A binder at this site on phosphoribosyl-AMP cyclohydrolase from Lachnospiraceae faced a mixed chemical problem. Helices, strands and loops placed nonpolar side chains beside charged ones, and any polar group stripped of water on binding would need a new partner. The binder was a 115-residue nanobody (VHH). All structures and binding outcomes described here came from computational prediction rather than experiment.

Target sequence: MQVSREPLLERHSMKKRLIWQRQLKSMNKSEQKKYRWAELKKLSDGLLPVVVQDNESNQVLMVAYMNEEAWNKTLETGTMTYYSRSRKELWIKGATSGHYQYVKSLYLDCDYDTLLAKVEQVGAACHTGSRSCFFHQVEK

Starting nanobody: QVQLQESGGGLVQAGGSLRLSCAASGSSVSNNVVTWYRQAPGKQREWVATMFANGMTAYASSVEGRFTLSRDNAKNTVYLQMNSLKPEDTAVYYCNLYKGSTQYWGQGTQVTVSS

Predicted complex (target, then binder):
């Protein structure tokens, strides 16, 4: 996984394309929104937190973690793959249950240390059968 | 009905460039995920690059730095700009669009890179 190279500009500043506010509006071609795993700010254990959100409803479904292999697999297949810290292995969300998460969009937060994945969620995100893992309300 | 048509393949000398197009109908490229694959003779189909709905892109390590995705939403088309081509890039290139679990494939376009 890599970051696309910013085009060099010969004239004084088509580097301002690189400020990106102007360039993004002129291009329905967001092809330069690419980030390499190495550029992401990982936790001390080398993992990247992922917030998973239903693309249609914007409901937050779950939080999980990726290592580099999970990141690459997700980008390659378009289905969410995570790293289980407790089992020390990859897990492809839905491989057993059929409750796959099909990636629609990926965003990094402002510090490049958390991934937001907007997904088409098949069935329940939670192993309990709940659509979202966030169903225990904290009392006032 | 979603249909995809690839174009822009051809014969090019090593070091050259080609731009492939994946024109879609029946679904918007800006609302879906479009992926390029390639298959060389005697080899399994391999992933090349993906454009996600929000415009984020990802590339296989073998093509990174040389291939660039872009799209034109008005033409409902995704482009793969291929620079610094090598003989090992010779393959039939396919585009794919998926909506949830359903995938749609084009018929492919041949790219041949000669030394």
């Amino acid at each position: 996984m890599q970051v696309s190279r910013e085009p060099l500009l010969e004239r004084h500043s088509m580097k301002k394309r690189l400020i990106w506010q102007r360039q993004l509006k002129s291009m329905n071609k967001s092809e330069q929104k690419k980030y390499r795993w190495a550029e992401l700010k990982k936790l001390s254990d080398g993992l990247l937190p992922v917030v998973v959100q239903d693309n249609e409803s914007n409901q937050v479904l779950m939080v999980a973690y990726m290592n580099e292999e999970a990141w690459n697999k997700t980008l390659e297949t378009g289905t969410m793959t995570y790293y289980s810290r407790s089992r020390k292995e990859l897990w492809i969300k839905g491989a057993t249950s059929g409750h796959y998460q099909y990636v629609k969009s990926l965003y990094l937060d402002c510090d490049y240390d958390t991934l937001l994945a907007k997904v088409e969620q098949v069935g329940a995100a939670c192993h309990t059968g709940s659509r979202s893992c966030f169903f225990h309300q904290v009392e006032k | 009905q979603v249909q995809l048509q690839e174009s822009g393949g051809g014969l090019v000398q090593a070091g050259g460039s080609l731009r492939l197009s994946c024109a879609a109908s029946g679904s918007s490229v800006s609302n879906n995920v479009v992926t390029w694959y390639r298959q060389a003779p005697g080899k399994q189909r391999e992933w090349v690059a993906t454009m996600f709905a929000n415009g984020m892109t990802a590339y296989a390590s073998s093509v990174e730095g040389r291939f660039t995705l872009s799209r034109d939403n008005a033409k409902n088309t995704v482009y793969l700009q291929m620079n610094s081509l090598k003989p090992e890039d010779t393959a039939v290139y396919y585009c794919n669009l998926y909506k949830g679990s359903t995938q749609y494939w084009g018929q492919g376009t041949q790219v041949t890179v000669s030394s």

Numbering runs sequentially along each chain and follows no antibody scheme. Every change was made in the nanobody, and each variant was built on and compared with the incumbent, the best design up to that point.

## Variant 1

The first variant combined p.Val33Ile in CDR1 with p.Phe52Trp and p.Tyr59Phe in CDR2. Val33 had rested against target Lys104, Phe52 against target Leu75, Val103 and Leu106, and Tyr59 against target Lys34. It was predicted to bind far worse, and no reliable complex emerged. The larger indole may have crowded the nonpolar patch, but its effect could not be separated from the other changes.

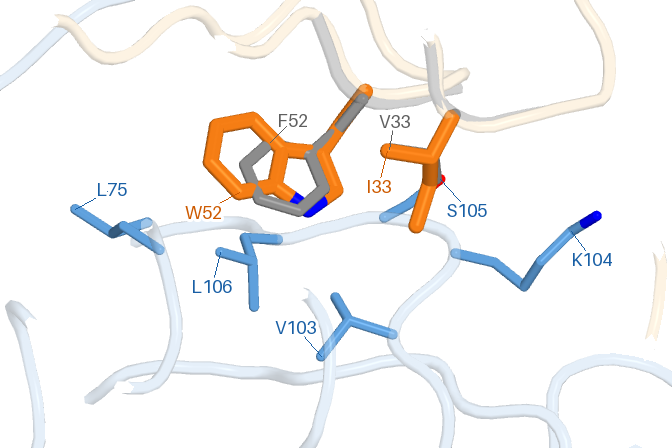
Changes p.Phe52Trp and p.Val33Ile are overlaid on the earlier pose near target Leu75, Val103 and Lys104, with old side chains gray, new ones orange and target residues blue. Dashes in these pictures mark polar contacts in a single prediction; only those that persist from model to model count as bonds in the text.

## Variant 2

The single change p.Ala58Ile replaced a CDR2 methyl group that touched Leu75 on a target helix. The modelled interface deteriorated sharply, leaving the binding position uncertain. Although isoleucine suits leucine chemically, there was probably too little room for its branched side chain.

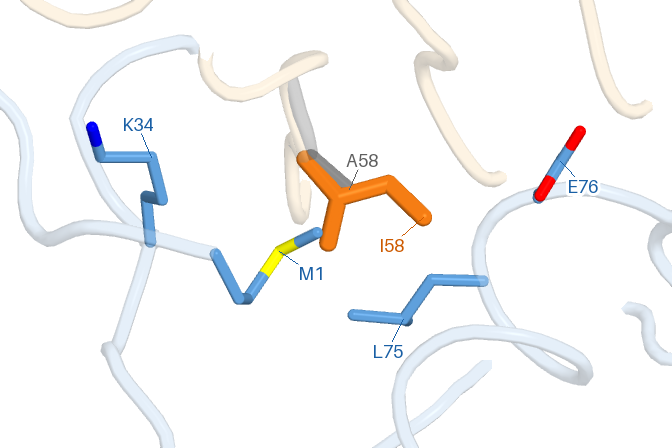
Change p.Ala58Ile is overlaid on the earlier pose near target Lys34, Leu75 and Glu76.

## Variant 3

Here p.Asn54Gln and p.Ala58Leu in CDR2 accompanied p.Ser101Asp in CDR3. Asn54 had hydrogen-bonded through its backbone to target Ser105 and through its side chain to the target Leu106 backbone, while lying against Ser105 and Tyr107. Ala58 had touched target Leu75, and Ser101 target Tyr102. The combination was expected to reduce affinity greatly and gave no dependable pose. A longer amide, added bulk or the new charge could each have contributed.

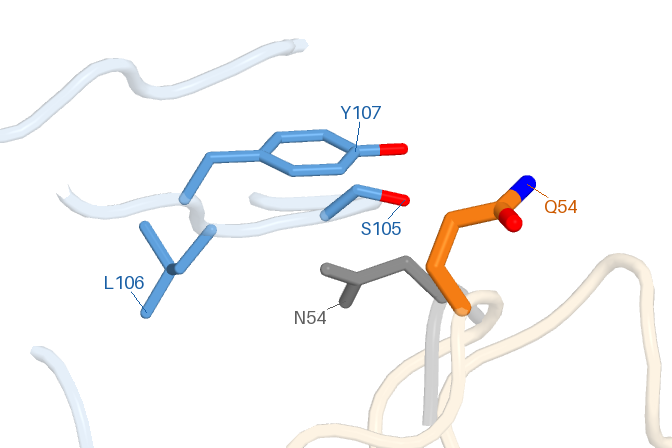
Change p.Asn54Gln is overlaid on the earlier pose beside target Ser105, Leu106 and Tyr107.

## Variant 4

On its own, p.Asn54Leu exchanged the amide bonded to the target Leu106 backbone for a similarly sized hydrocarbon. Predicted binding was much worse, with no trustworthy placement. Leucine cannot hydrogen-bond through its side chain, so it probably left that backbone unpartnered.

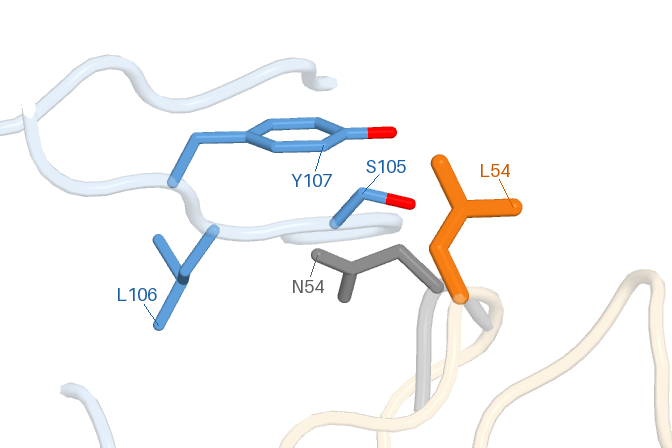
Change p.Asn54Leu is overlaid on the earlier pose beside target Ser105, Leu106 and Tyr107.

## Variant 5

This variant carried p.Asn54His, p.Tyr59Glu and p.Tyr98Leu. Asn54 had engaged target residues Ser105 to Tyr107, Tyr59 had met target Lys34, and Tyr98 in CDR3 had lain against target Gly78. The modelled interface deteriorated severely, and the complex could not be placed with confidence. Histidine may have lacked asparagine's bonding geometry, although the loss of either tyrosine ring could also have mattered.

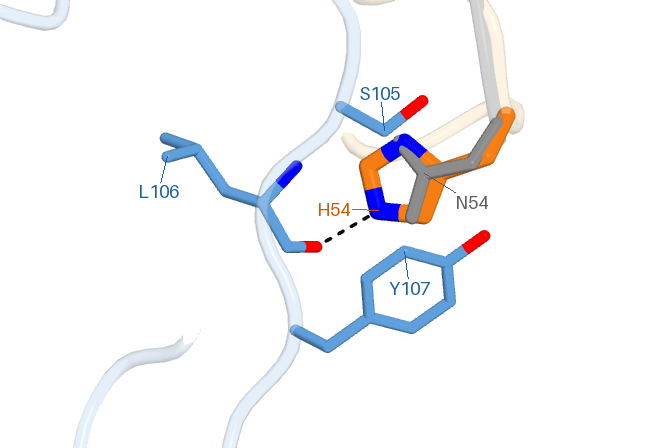
Change p.Asn54His is shown with target Ser105, Leu106 and Tyr107.

## Variant 6

The change p.Asn54Ser put a short hydroxyl side chain in place of the amide that reached the target Leu106 backbone. A large reduction in affinity was expected, and no convincing pose was obtained. Polarity alone was apparently insufficient. Taken together, the replacements at this position suggested a need for asparagine's particular reach and hydrogen-bonding geometry.

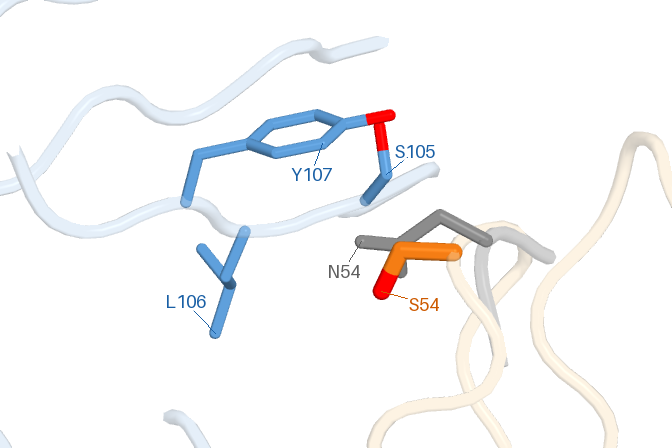
Change p.Asn54Ser is shown with target Ser105, Leu106 and Tyr107.

## Variant 7

Changes p.Asn31Asp, p.Ala53Val and p.Ser101Ala fell in CDR1, CDR2 and CDR3, respectively. Asn31 and Ala53 had both hydrogen-bonded to target Lys104 through their backbones, and Ser101 had touched target Tyr102. The variant was predicted to bind better and became the incumbent. Those contacts all persisted, and Val53 additionally packed against Lys104. Valine plausibly covered the lysine's hydrocarbon stem while Asp31 complemented its charge, but no salt bridge was seen and no change was tested alone.

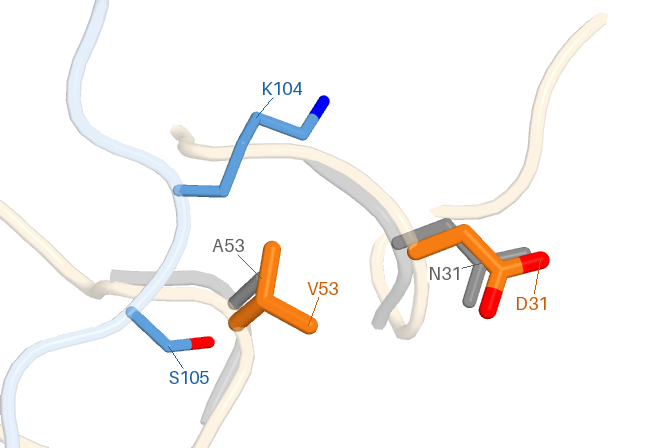
Changes p.Ala53Val and p.Asn31Asp are shown with target Lys104 and Ser105.

## Variant 8

Next came p.Asn32Thr, p.Phe52Ser and p.Tyr59Phe. In the starting complex, Asn32 had hydrogen-bonded to target Lys104, Phe52 had covered the patch around target Leu75, and Tyr59 had touched target Lys34. This set was predicted to bind far worse, with no credible docking arrangement. Serine would have left the nonpolar patch poorly covered, a plausible cause that was not isolated.

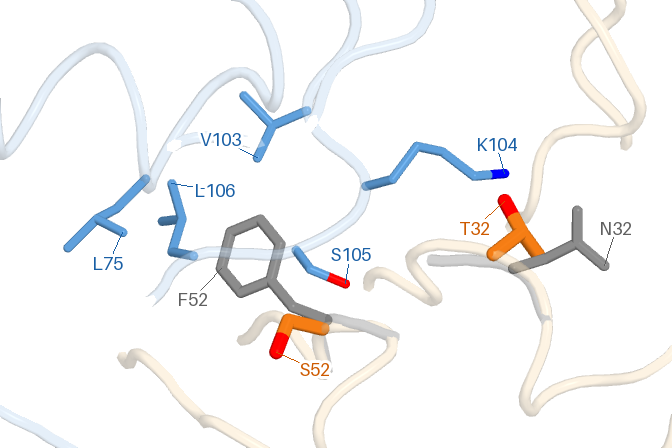
Changes p.Phe52Ser and p.Asn32Thr are overlaid on the earlier pose near target Leu75, Val103, Lys104 and Leu106.

## Variant 9

In CDR2, p.Thr57Leu replaced a residue that had hydrogen-bonded to the target Lys33 backbone through both its main chain and its hydroxyl. The modelled interface improved, and the change was carried forward. Leu57 kept the main-chain bond and packed against target Gln32 and Lys33. Contact with the aliphatic portions of these polar residues apparently outweighed the lost hydroxyl bond.

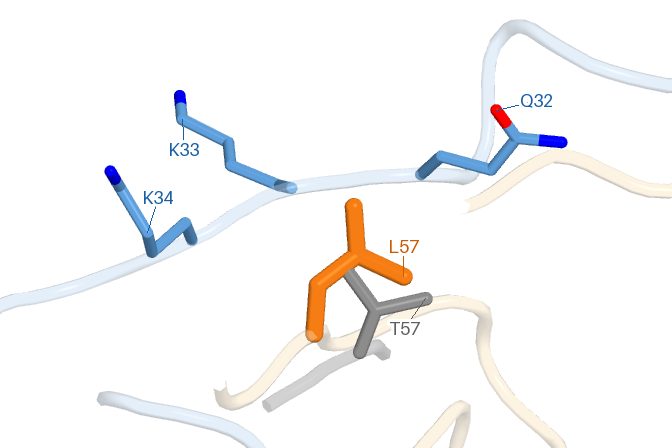
Change p.Thr57Leu is shown with target Gln32, Lys33 and Lys34.

## Variant 10

With p.Phe52Leu, an aliphatic side chain replaced the ring that contacted target Leu75, Val103, Lys104 and Leu106. The change was expected to reduce affinity. Leu52 retained Val103 and Leu106 and added Ser105, but no longer reached Leu75 or Lys104. Elsewhere, nanobody Tyr37 gained a hydrogen bond to the target Glu76 backbone, while nanobody Tyr98 lost its packing against target Tyr102. Leucine seemed too small to bridge helix and strand.

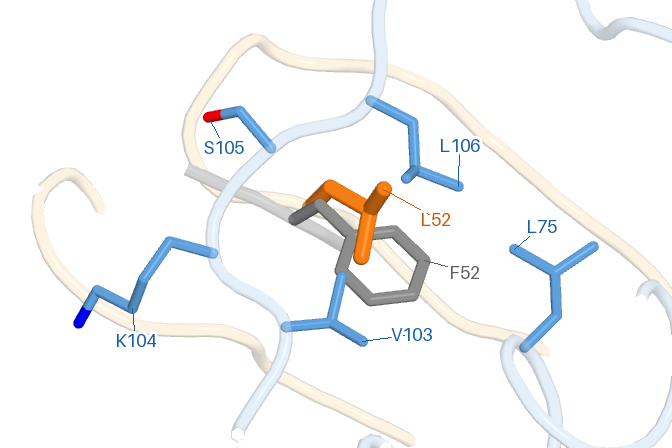
Change p.Phe52Leu is shown with target Leu75 and Val103 through Leu106.

## Variant 11

The change p.Phe52Pro removed the same bridge between target Leu75 and the strand bearing Val103 and Leu106. Binding was predicted to be far worse, and the pose became unreliable. Proline probably left the patch uncovered, and its constrained backbone may also have distorted CDR2.

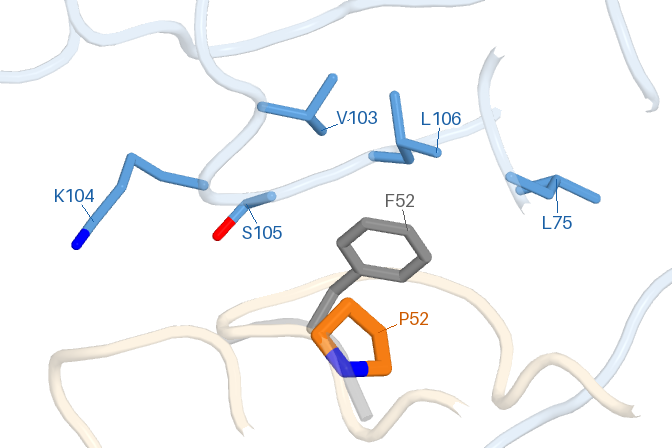
Change p.Phe52Pro is overlaid on the earlier pose near target Leu75 and Val103 through Leu106.

## Variant 12

In CDR3, p.Ala101Met lengthened a side chain that rested on target Tyr102. The modelled interface deteriorated. Met101 kept that contact and also reached target Val122, so the contacts did not explain the result. Immobilizing a flexible side chain may have cost more than the extra packing returned.

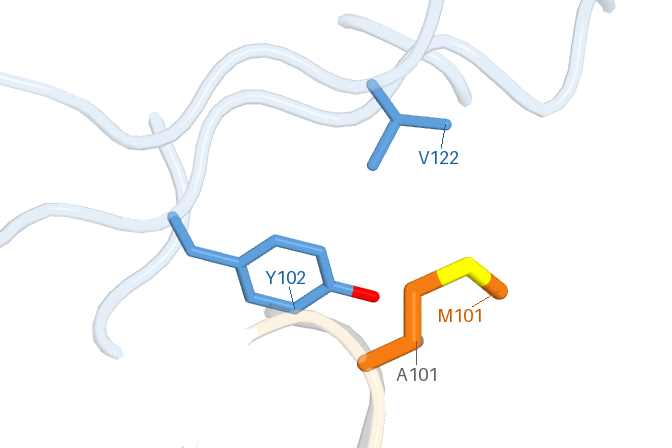
Change p.Ala101Met is shown with target Tyr102 and Val122.

## Variant 13

The change p.Gly55Tyr added a ring at a CDR2 position whose backbone had hydrogen-bonded to that of target Lys33. This variant was predicted to bind worse. The bond disappeared, and Tyr55 only grazed target Glu31 and Gln32. Glycine may have permitted a backbone conformation or close approach that a side chain hindered.

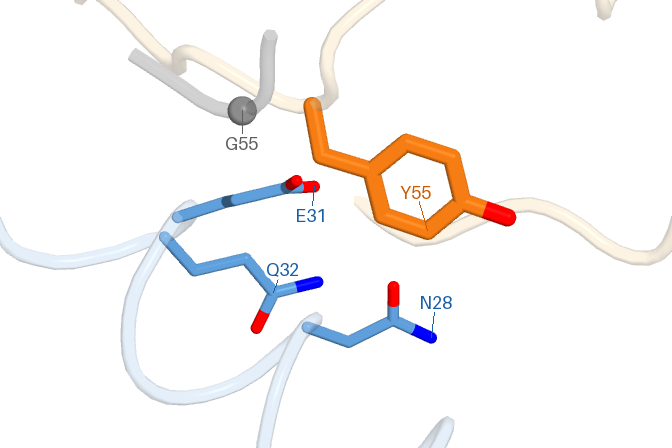
Change p.Gly55Tyr is shown with target Asn28, Glu31 and Gln32.

## Variant 14

Changes p.Thr50Leu, p.Ala58Gln and p.Ala101Met were applied together. Thr50 in CDR2 had brushed target Leu75, Ala58 had packed against it, and Ala101 had touched target Tyr102. Expected affinity fell steeply, and no well-defined complex resulted. Met101 alone had been less damaging, which suggested additional crowding around Leu75 from one or both of the other changes.

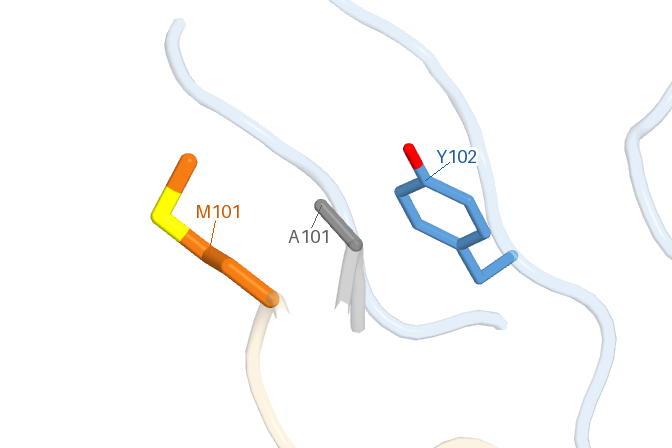
Change p.Ala101Met is overlaid on the earlier pose beside target Tyr102.

## Variant 15

This variant joined p.Asp31Gln, p.Gly55Thr and p.Ala58Tyr. The backbones of Asp31 and Gly55 had bonded to target Lys104 and Lys33, respectively, and Ala58 had met target Leu75. The modelled interface deteriorated greatly. Gln31 preserved its bond, whereas Thr55 lost its own and made only glancing contact with target Gln32 and Lys33. Tyr58 packed against target Trp71 and Leu75 and hydrogen-bonded to the target Tyr35 backbone. These additions may have come at the price of a displaced CDR2, though no single change could be blamed.

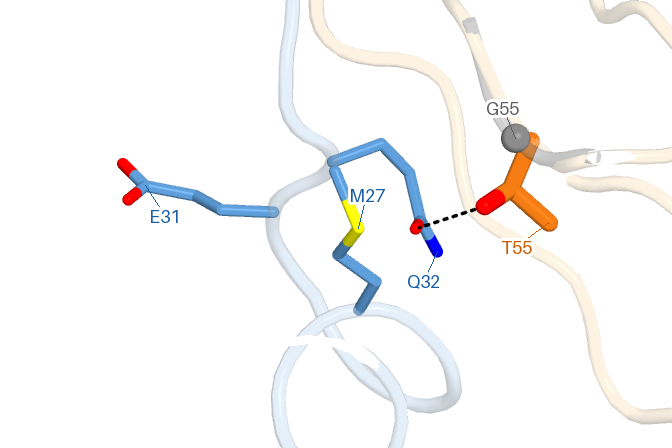
Change p.Gly55Thr is shown with target Met27, Glu31 and Gln32.

## Variant 16

Changes p.Met56Phe and p.Ala58Gly in CDR2 were paired with p.Tyr98Arg in CDR3. Met56 had contacted target Trp71 and Leu106, and Ala58 target Leu75. Tyr98 had packed against target Tyr102 and hydrogen-bonded to the target backbone at Gly78 and Val103. The combination was expected to enhance affinity and became the incumbent.

Phe56 contacted target Tyr35, Trp71, Leu75, Leu106 and Leu108, while Gly58 scarcely met Leu75. Arg98 kept the Tyr102 contact and bonded instead to the target Thr77 backbone. Nanobody Tyr37 gained a hydrogen bond to the target Glu76 backbone, and nanobody Gly100 lost one to target Glu120. The phenyl ring plausibly filled the hydrophobic pocket more completely, with glycine making room, but the contributions were not separated.

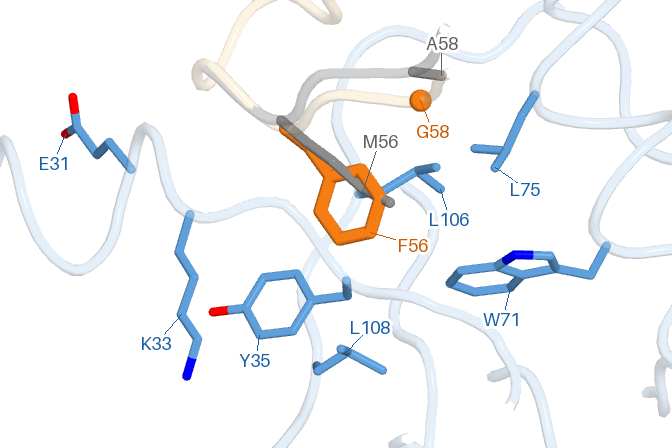
Changes p.Met56Phe and p.Ala58Gly are shown with target Tyr35, Trp71, Leu75, Leu106 and Leu108.

## What the predictions favored

Variant 16 was the best design overall, with a confidently modelled interface, and was predicted to bind far better than the starting nanobody. It carried p.Asn31Asp, p.Ala53Val, p.Met56Phe, p.Thr57Leu, p.Ala58Gly, p.Tyr98Arg and p.Ser101Ala.

Final nanobody: QVQLQESGGGLVQAGGSLRLSCAASGSSVSDNVVTWYRQAPGKQREWVATMFVNGFLGYASSVEGRFTLSRDNAKNTVYLQMNSLKPEDTAVYYCNLRKGATQYWGQGTQVTVSS

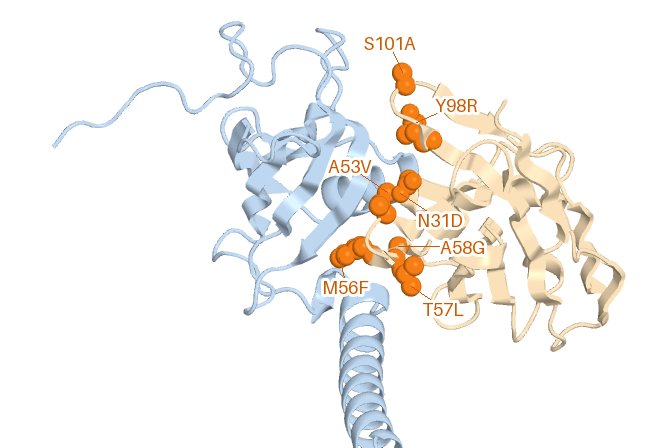
The final complex is shown with the target pale blue, the nanobody pale orange and the side chains that differ from the start as orange spheres.

The predictions favored an interface centered on CDR2. Phenylalanines at nanobody positions 52 and 56 covered the nonpolar surface around target Trp71, Leu75, Val103 and Leu106. Along the target strand, nanobody Val53 paired with the Lys104 backbone, and Asn54 supplied an amide to the Leu106 backbone. Glycine suited position 55, leucine 57, and glycine or alanine 58.

At the margins, the favored design placed Asp31 near target Lys104, and Arg98 and a small Ala101 against target Tyr102. Like Val53, Phe56 and Gly58, these were supported only in combination. Framework Glu64, never varied, formed salt bridges with target Lys34 and Arg36.

The predictions argued against replacing Phe52 or Asn54, adding a side chain at 55, or enlarging 58 or 101. Extra hydrophobic bulk appeared useful only where the target had room for it and the hydrogen bonds along its strand were preserved.